Minibinder variants against COMM domain containing 4

Target sequence, from COMM domain containing 4 of jawed vertebrates: RFRFCGDLDCPDWVLAEISTLAKISSVKLKLICAQVLRDLLGEAIEYEKILKLTSDAKLESGDVKATIAVLGFILSSAAKHNVDSESLSSELQQLGLPKEHAGGLCRSYEEKQSSLQDSLRACSLRQLKQAQALMNTLL

Starting binder, a 70-residue minibinder: GPFLWDLTVGDFELLAYAFEDDGKYRAFMKFVNLKDPEKNKFEKTIEGYENFFEIVTAIVYAFKDFIQKN

This is the structural model for those sequences.
């Protein structure tokens, strides 16, 4: 059970992608997280920079897209559940992410946590209303 | 932008993360029966949806099916 997962077990697809994150240097992972945070905050993601940062890890194109997705999930889910940087780092390490990688990710998260939480609240209300309307209609 | 959905309906929880990939929508989703969360669960990735409405509809139908079978 993990706080960043809302006190649920970590999803299997997240566990699977953590080993891929370890293939990227911890310095480059921090920079990729900064780009993902731009996307989550409604800014333009610079995908070509992410491709350059992942080039040394010899990731296939599907793995690069999966890396962006898992980082987006980790960052947004941690922000939604109000998990602080230190707790997030500890939980990611329990899931097998090396200490340096967890530190890099969580430093980027700490810098933007409040902005991300504000953005998620504003965006979530409209999208949630649309999704809940569909849920009520179809169930 | 990306959409994180964490919703509880009765004893069931939906967790989904939907995002755009090359102009189409993909999502990871996990459903759990909170009364037996270790055994009564489902995970799937879906992709190829043209817009937010279509992918959310697909997630809702999958969740409805999970609830009805459990």
């Amino acid at each position: 059970r993990f706080r960043f997962c809302g006190d649920l077990d970590c999803p299997d697809w997240v566990l699977a992608e953590i080993s891929t994150l370890a293939k990227i240097s911890s310095v480059k992972l921090k920079l990729i997280c900064a780009q993902v945070l731009r996307d989550l905050l409604g800014e333009a993601i610079e995908y070509e920079k992410i491709l350059k940062l992942t080039s040394d890890a010899k990731l296939e194109s599907g793995d690069v897209k999966a890396t962006i997705a898992v980082l987006g999930f980790i960052l947004s889910s941690a922000a939604k559940h109000n998990v602080d940087s230190e707790s997030l780092s500890s939980e990611l390490q329990q899931l097998g992410l090396p200490k340096e990688h967890a530190g890099g990710l969580c430093r980027s998260y700490e810098e933007k946590q409040s902005s991300l939480q504000d953005s998620l609240r504003a965006c979530s209300l409209r999208q949630l209303k649309q999704a809940q309307a569909l849920m009520n209609t179809l169930l | 932008g990306p959409f994180l959905w964490d919703l509880t309906v009765g004893d069931f929880e939906l967790l989904a993360y939907a995002f755009e990939d090359d102009g189409k929508y993909r999502a990871f989703m996990k459903f759990v029966n909170l009364k037996d969360p270790e055994k009564n669960k489902f995970e799937k990735t879906i992709e190829g949806y043209e817009n937010f409405f279509e992918i959310v509809t697909a997630i809702v139908y999958a969740f409805k099916d999970f609830i009805q079978k459990n």

The site on the target has three parts: an N-terminal stretch from L8 to W13, a helical face from K65 to H81, and the C-terminal helix around Q127 to L138. The binder meets them with four strands and a helix. All structures and binding effects described here are predicted by computation, and none has been measured in an experiment. Each variant is compared with the baseline, meaning the best design up to that point, which is initially the starting binder.

R26P, in strand 3 of the binder, scores far below the baseline. R26 has no consistent contact with the target, yet the proline variant cannot be placed on the site with confidence. Proline lacks a backbone NH and fits poorly within most strands, so the likely cause is damage to the sheet that presents the binding residues. R26 stays.

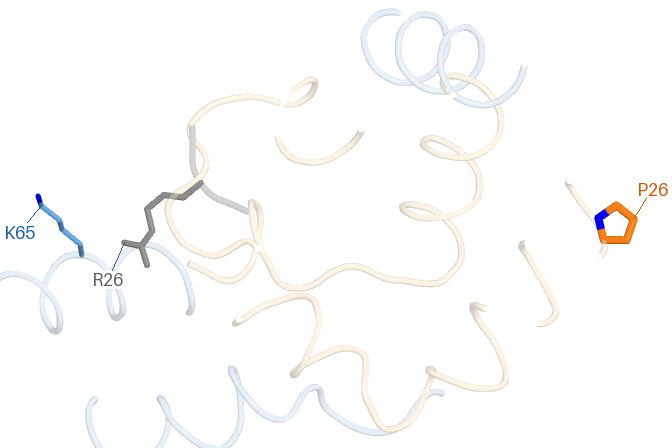
R26P near target K65, overlaid on the baseline pose, with the old side chain in gray, the new one in orange and target residues in blue. These views use one predicted model apiece and draw its polar contacts as dashes; only those that persist from model to model count as bonds in the text.

Y17F, in strand 2, is predicted to weaken binding. The binder's tyrosine lies against target A69, G72 and F73, where the small alanine and glycine leave room for a ring on the helix surface. Phenylalanine keeps the ring, but the modelled complex becomes uncertain. The hydroxyl therefore seems to matter, although the contacts show no hydrogen bond to the target that would explain why.

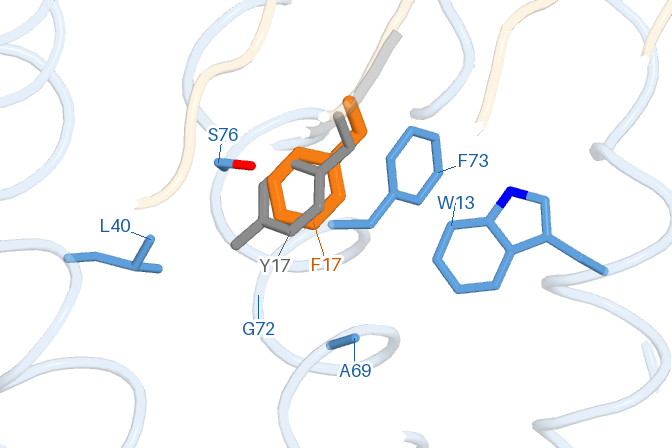
Y17F with target W13, L40, A69, G72, F73 and S76.

Y17R, at the same position, also scores below the baseline. A flexible, charged side chain replaces the ring over target A69, G72 and F73, and no reliable binding arrangement emerges. Taken with Y17F, this suggests that the patch suits a flat ring with a neutral polar tip, a combination that neither replacement offers. The baseline keeps Y17.

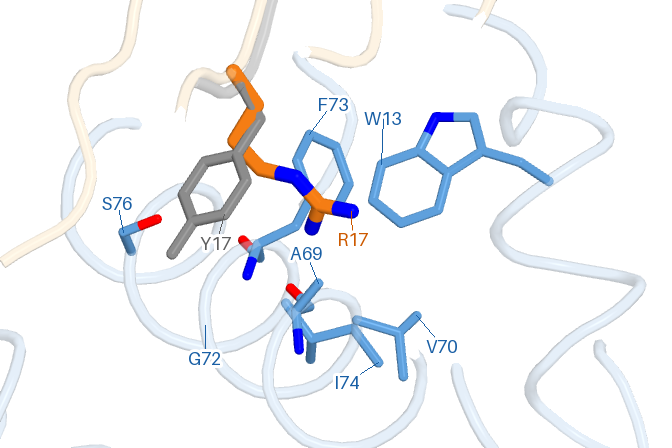
Y17R overlaid on the baseline pose, among target residues including W13, A69, G72 and F73.

E13Q, in strand 2, is predicted to be neutral. Glutamate and glutamine both rest against target L8. They have nearly the same shape, so the contact probably depends on the carbon portion of the side chain more than on its charge. The mutation is not carried forward.

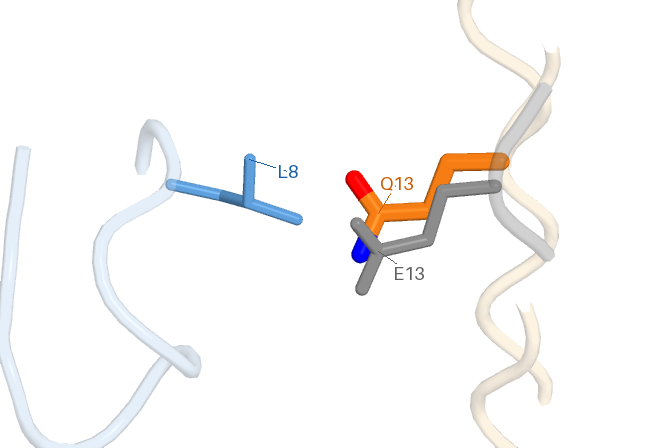
E13Q beside target L8.

F3G, in strand 1, is predicted to be deleterious. Binder F3 leans on Q127 in the target's C-terminal helix, and with glycine there the binder's position is poorly defined. The mutation both removes a contact surface and makes the strand more flexible, and either could account for the loss.

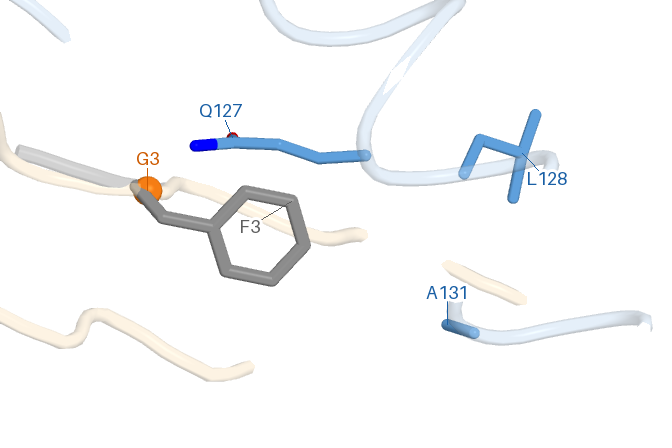
F3G with target Q127, L128 and A131.

With D21Q, in strand 2, the design scores below the baseline. Binder D21 forms a salt bridge with target K65, as does its neighbor D22. Glutamine can still make hydrogen bonds, but it is longer and uncharged, and the variant has no dependable placement. The target lysine appears to favor having both acidic partners, so D21 remains.

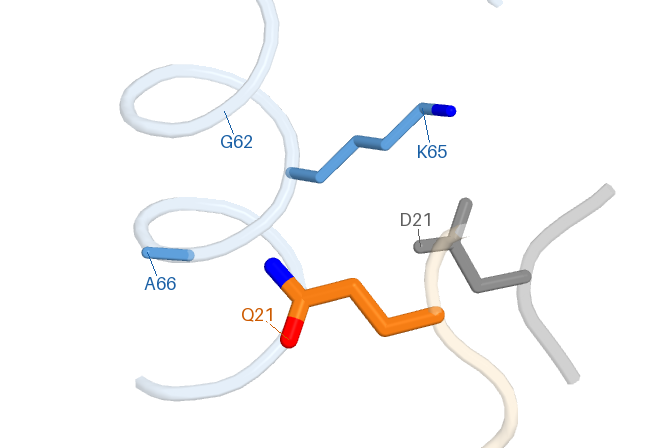
D21Q with target G62, K65 and A66.

L15Y, also in strand 2, is predicted to weaken binding. The binder's leucine makes a nonpolar contact with target F73, whereas the tyrosine variant leaves the bound geometry in doubt. A plausible reading is that this space fits a medium aliphatic side chain and cannot easily take a longer, rigid ring with a hydroxyl to satisfy.

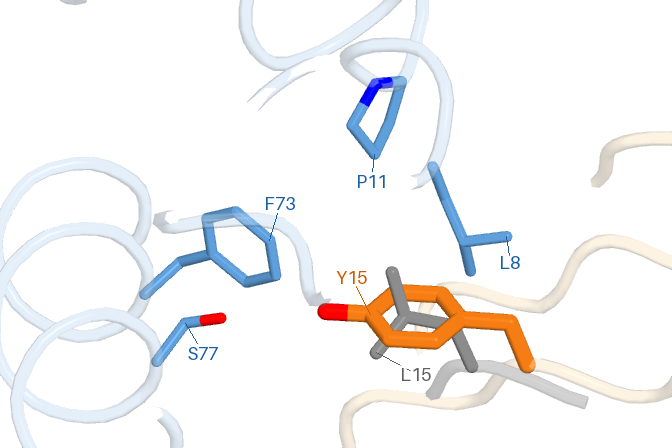
L15Y with target L8, P11, F73 and S77.

F63W, in the binder's helix, scores below the baseline. F63 sits against target M135, a common pairing of an aromatic ring with methionine. Tryptophan is aromatic too, but the variant does not settle into a well-defined complex. Its larger ring system may crowd the target or the binder's own core. The starting binder is still the baseline.

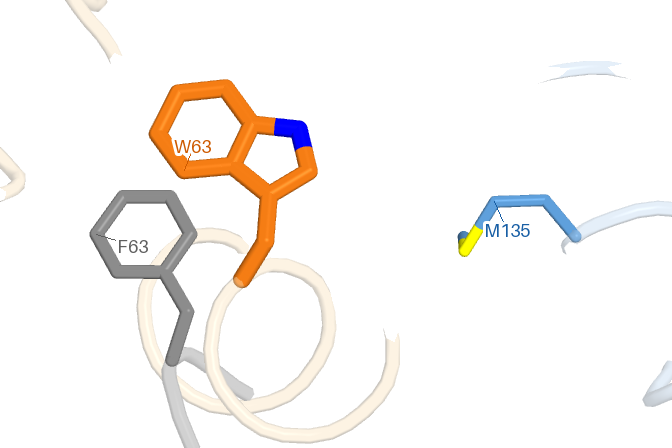
F63W beside target M135.

K30Y, in strand 3, is predicted to strengthen binding greatly. The binder's lysine hydrogen-bonds to the backbone of target D9 and touches P11. Tyrosine preserves both interactions and also lies against target L8 and D9. Elsewhere, binder K41 gains a salt bridge with target D9. The ring probably suits this loop because it covers exposed nonpolar surface while still offering a donor to the backbone. The K30Y variant becomes the baseline.

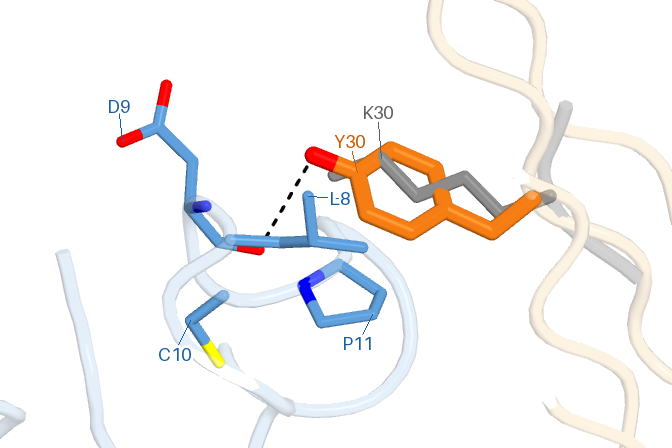
K30Y with target L8, D9, C10 and P11.

L14V, in strand 2, scores far below this new baseline. Binder L14 only grazes target M135, yet with valine the complex is no longer modelled with confidence. So marginal a contact does not explain so large a loss. One possibility is that leucine helps pack the binder's sheet against its own helix, and that the shorter valine leaves a gap.

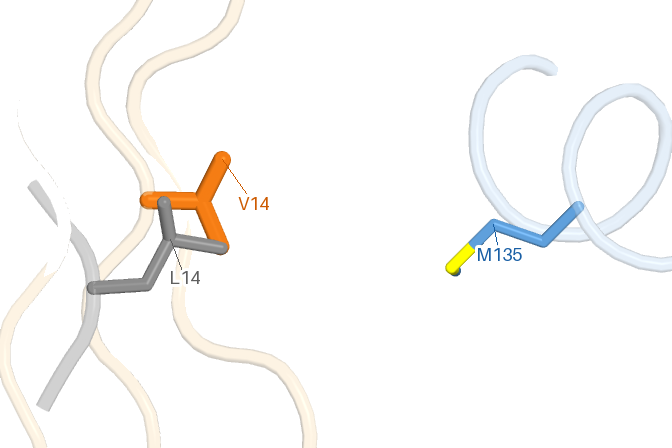
L14V near target M135.

F28L, in strand 3, is predicted to be strongly deleterious. Binder F28 makes an aromatic contact with target W13, and the leucine variant finds no clear position on the site. Leucine is hydrophobic as well, which suggests that the tryptophan needs the reach or flat face of a ring opposite it. F28 is retained.

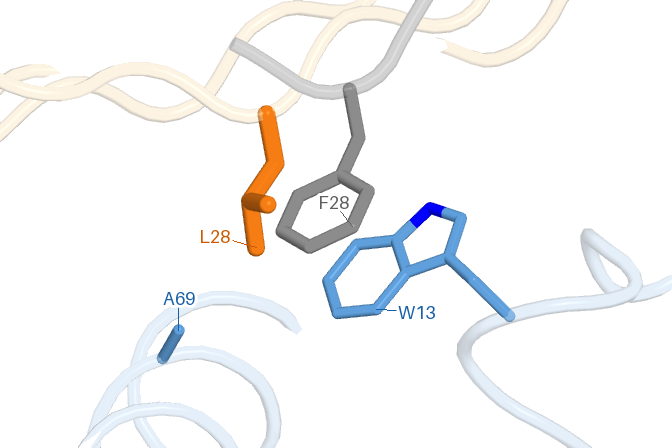
F28L with target W13 and A69.

F53Y, in the helix, scores about level with the baseline. Binder F53 touches target L134, while tyrosine makes no persistent contact with the target. Losing that contact has no evident cost, so this side chain probably contributes little to the interface. The baseline is unchanged.

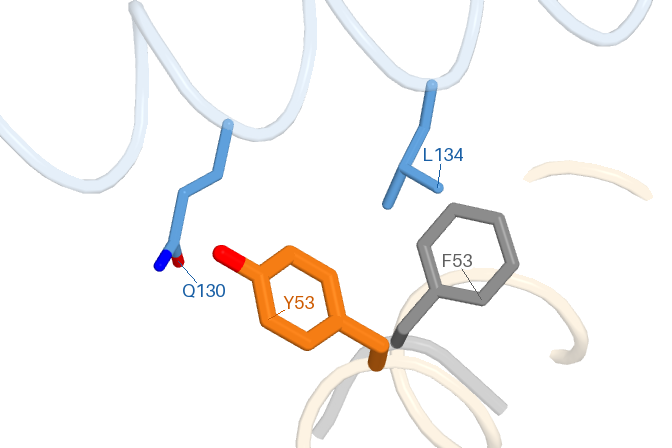
F53Y with target Q130 and L134.

E43F, in strand 4, is predicted to weaken binding sharply. In the baseline, binder E43 lies against target P11 and D12 and hydrogen-bonds to the backbone of D12 and W13. It is also close to the negative charge of D12, which might look like a reason to replace it. However, these target residues begin a helix, where free backbone NH groups make good partners for a carboxylate. Phenylalanine cannot accept those bonds, and the variant's placement is unreliable. The backbone bonds likely outweigh the repulsion, though the bulk of the ring may add to the penalty.

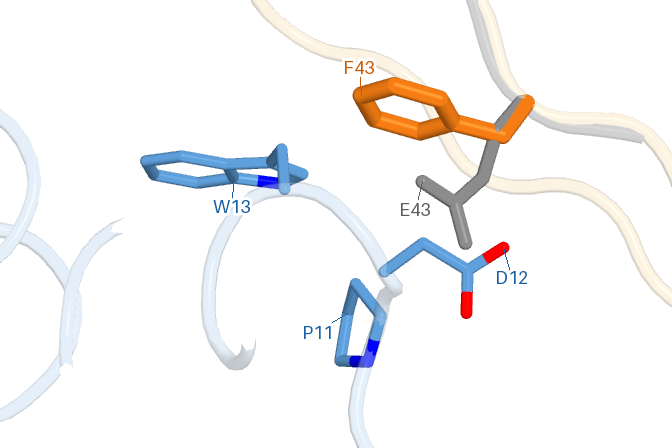
E43F overlaid on the baseline pose, with target P11, D12 and W13.

F52G, in the helix, scores below the baseline. Binder F52 rests on target Q127 and Q130, and glycine keeps neither contact. The effects spread: binder F3 loses its packing with target L128 and A131, and binder D6 with target K80, while binder P2 and K64 gain contacts with target D39 and L138, respectively. The cost could come from the missing side chain or from glycine's tendency to loosen a helix. The mutation is not kept.

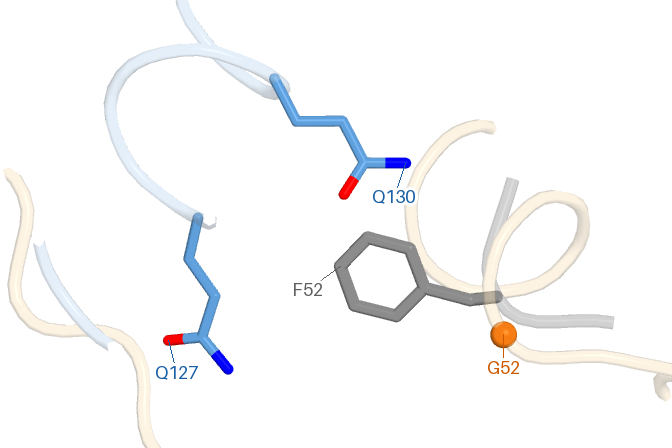
F52G with target Q127 and Q130.

W5L, in strand 1, is predicted to be beneficial. The binder's tryptophan touches target A131 and M135, while leucine reaches only A131. Nearby, binder D6 exchanges simple packing against target K80 for a salt bridge. Binder P2 gains contact with target D39 and binder D21 adds packing against target K65, although binder F3 loses target L128 and A131. The smaller side chain may let the sheet seat better across the site, repaying the surface given up locally. W5L joins K30Y in the baseline.

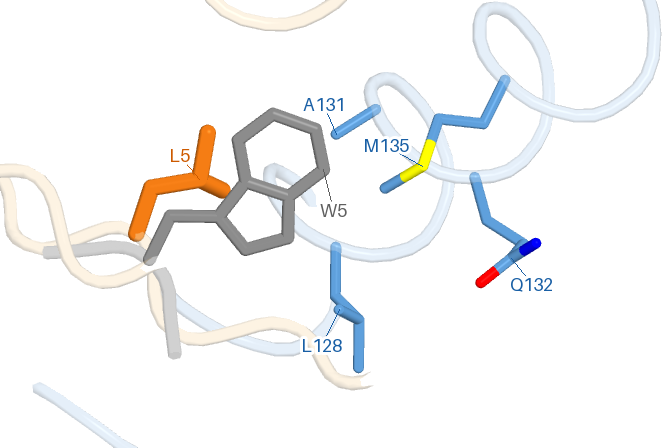
W5L with target L128, A131, Q132 and M135.

F53Q, in the helix, makes no clear difference to predicted binding. In this baseline, binder F53 only brushes target Q130. Glutamine has no lasting target contact, and binder K64 loses its contact with target L139. As with F53Y, the result suggests a tolerant position on the edge of the interface. F53 stays.

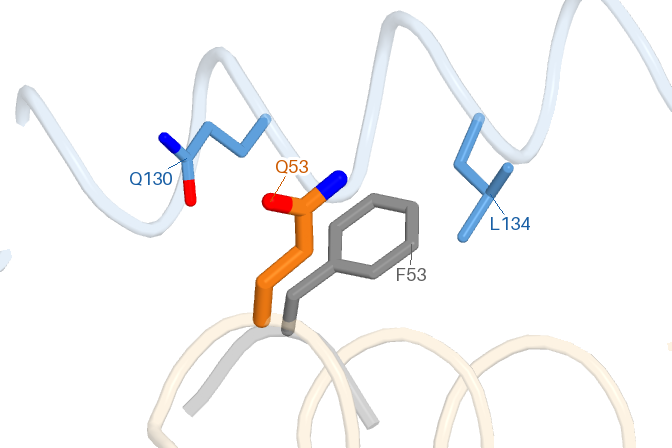
F53Q with target Q130 and L134.

F52S, one position earlier, scores above the baseline. Where the binder's phenylalanine lies against target Q127 and Q130, serine hardly reaches them. New contacts form around it: binder L5 with target Q127, binder L7 with target A131, and a hydrogen bond from the backbone of binder F53 to target Q130. Farther along the helix, binder K64 loses its hydrogen bond to the backbone of target L138 and its contact with L139.

A small residue may let this end of the binder's helix sit closer to the target. Size alone is an incomplete explanation, since F52G is predicted to be deleterious, and serine may make room without glycine's flexibility. The two mutations are also made on different baselines, before and after W5L, so the comparison is indirect. F52S is carried forward.

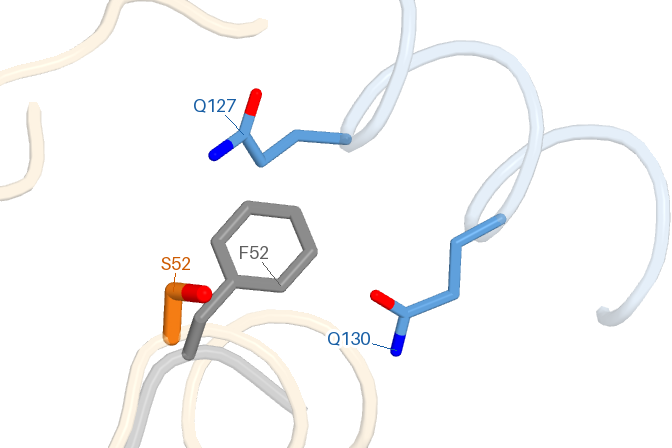
F52S with target Q127 and Q130.

T57L, in the helix, is predicted to be neutral. Binder T57 hydrogen-bonds to target Q130 and touches L134. Leucine keeps the L134 contact and gives up the hydrogen bond. Its greater nonpolar surface or its preference for helices may offset that loss. The baseline keeps T57.

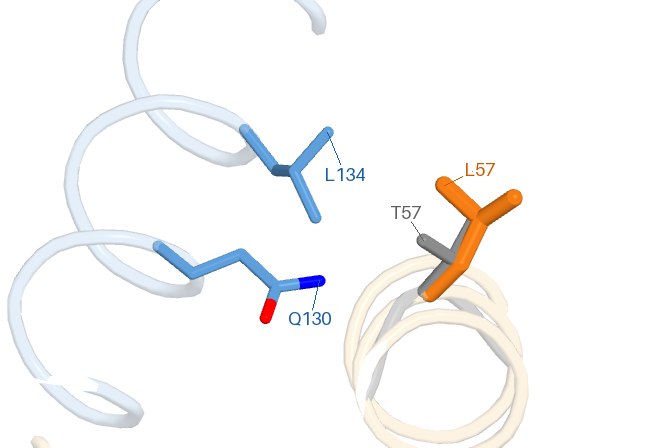
T57L with target Q130 and L134.

The best design of the series carries W5L, K30Y and F52S. It scores far above the starting binder, and its interface is predicted with confidence.

Final binder sequence: GPFLLDLTVGDFELLAYAFEDDGKYRAFMYFVNLKDPEKNKFEKTIEGYENSFEIVTAIVYAFKDFIQKN

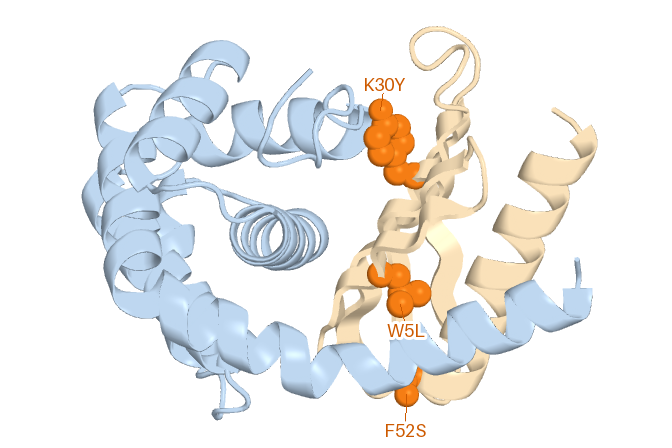
The whole final complex, with the target in pale blue, the binder in pale orange and the side chains changed by W5L, K30Y and F52S as orange spheres.

At the target's N-terminal stretch, the predictions favor aromatic packing combined with hydrogen bonds to exposed backbone. Binder Y30 covers target L8 and P11 and bonds to the backbone of D9, binder F28 meets target W13, and binder E43 accepts bonds from the backbone of target D12 and W13. Mutations at these three binder positions all have large predicted effects. Along the central helical face, the favored binder residues are leucine at 15 against target F73, tyrosine at 17 over target A69 and G72, and aspartate at 21 opposite target K65. Binder D22 and D6 add salt bridges to target K65 and K80, though neither is varied here.

Against the target's C-terminal helix, the predictions favor moderate size: leucine over tryptophan at binder position 5, serine over phenylalanine at 52, and phenylalanine over tryptophan at 63. Binder positions 13, 53 and 57 tolerate the mutations tried. The predictions argue against glycine at 3 or 52, tyrosine at 15, and giving up the hydroxyl at 17, the ring at 28 or the carboxylates at 21 and 43. They also strongly disfavor valine at 14 and proline at 26, positions that have little direct contact with the target and probably help hold the binder's sheet in shape.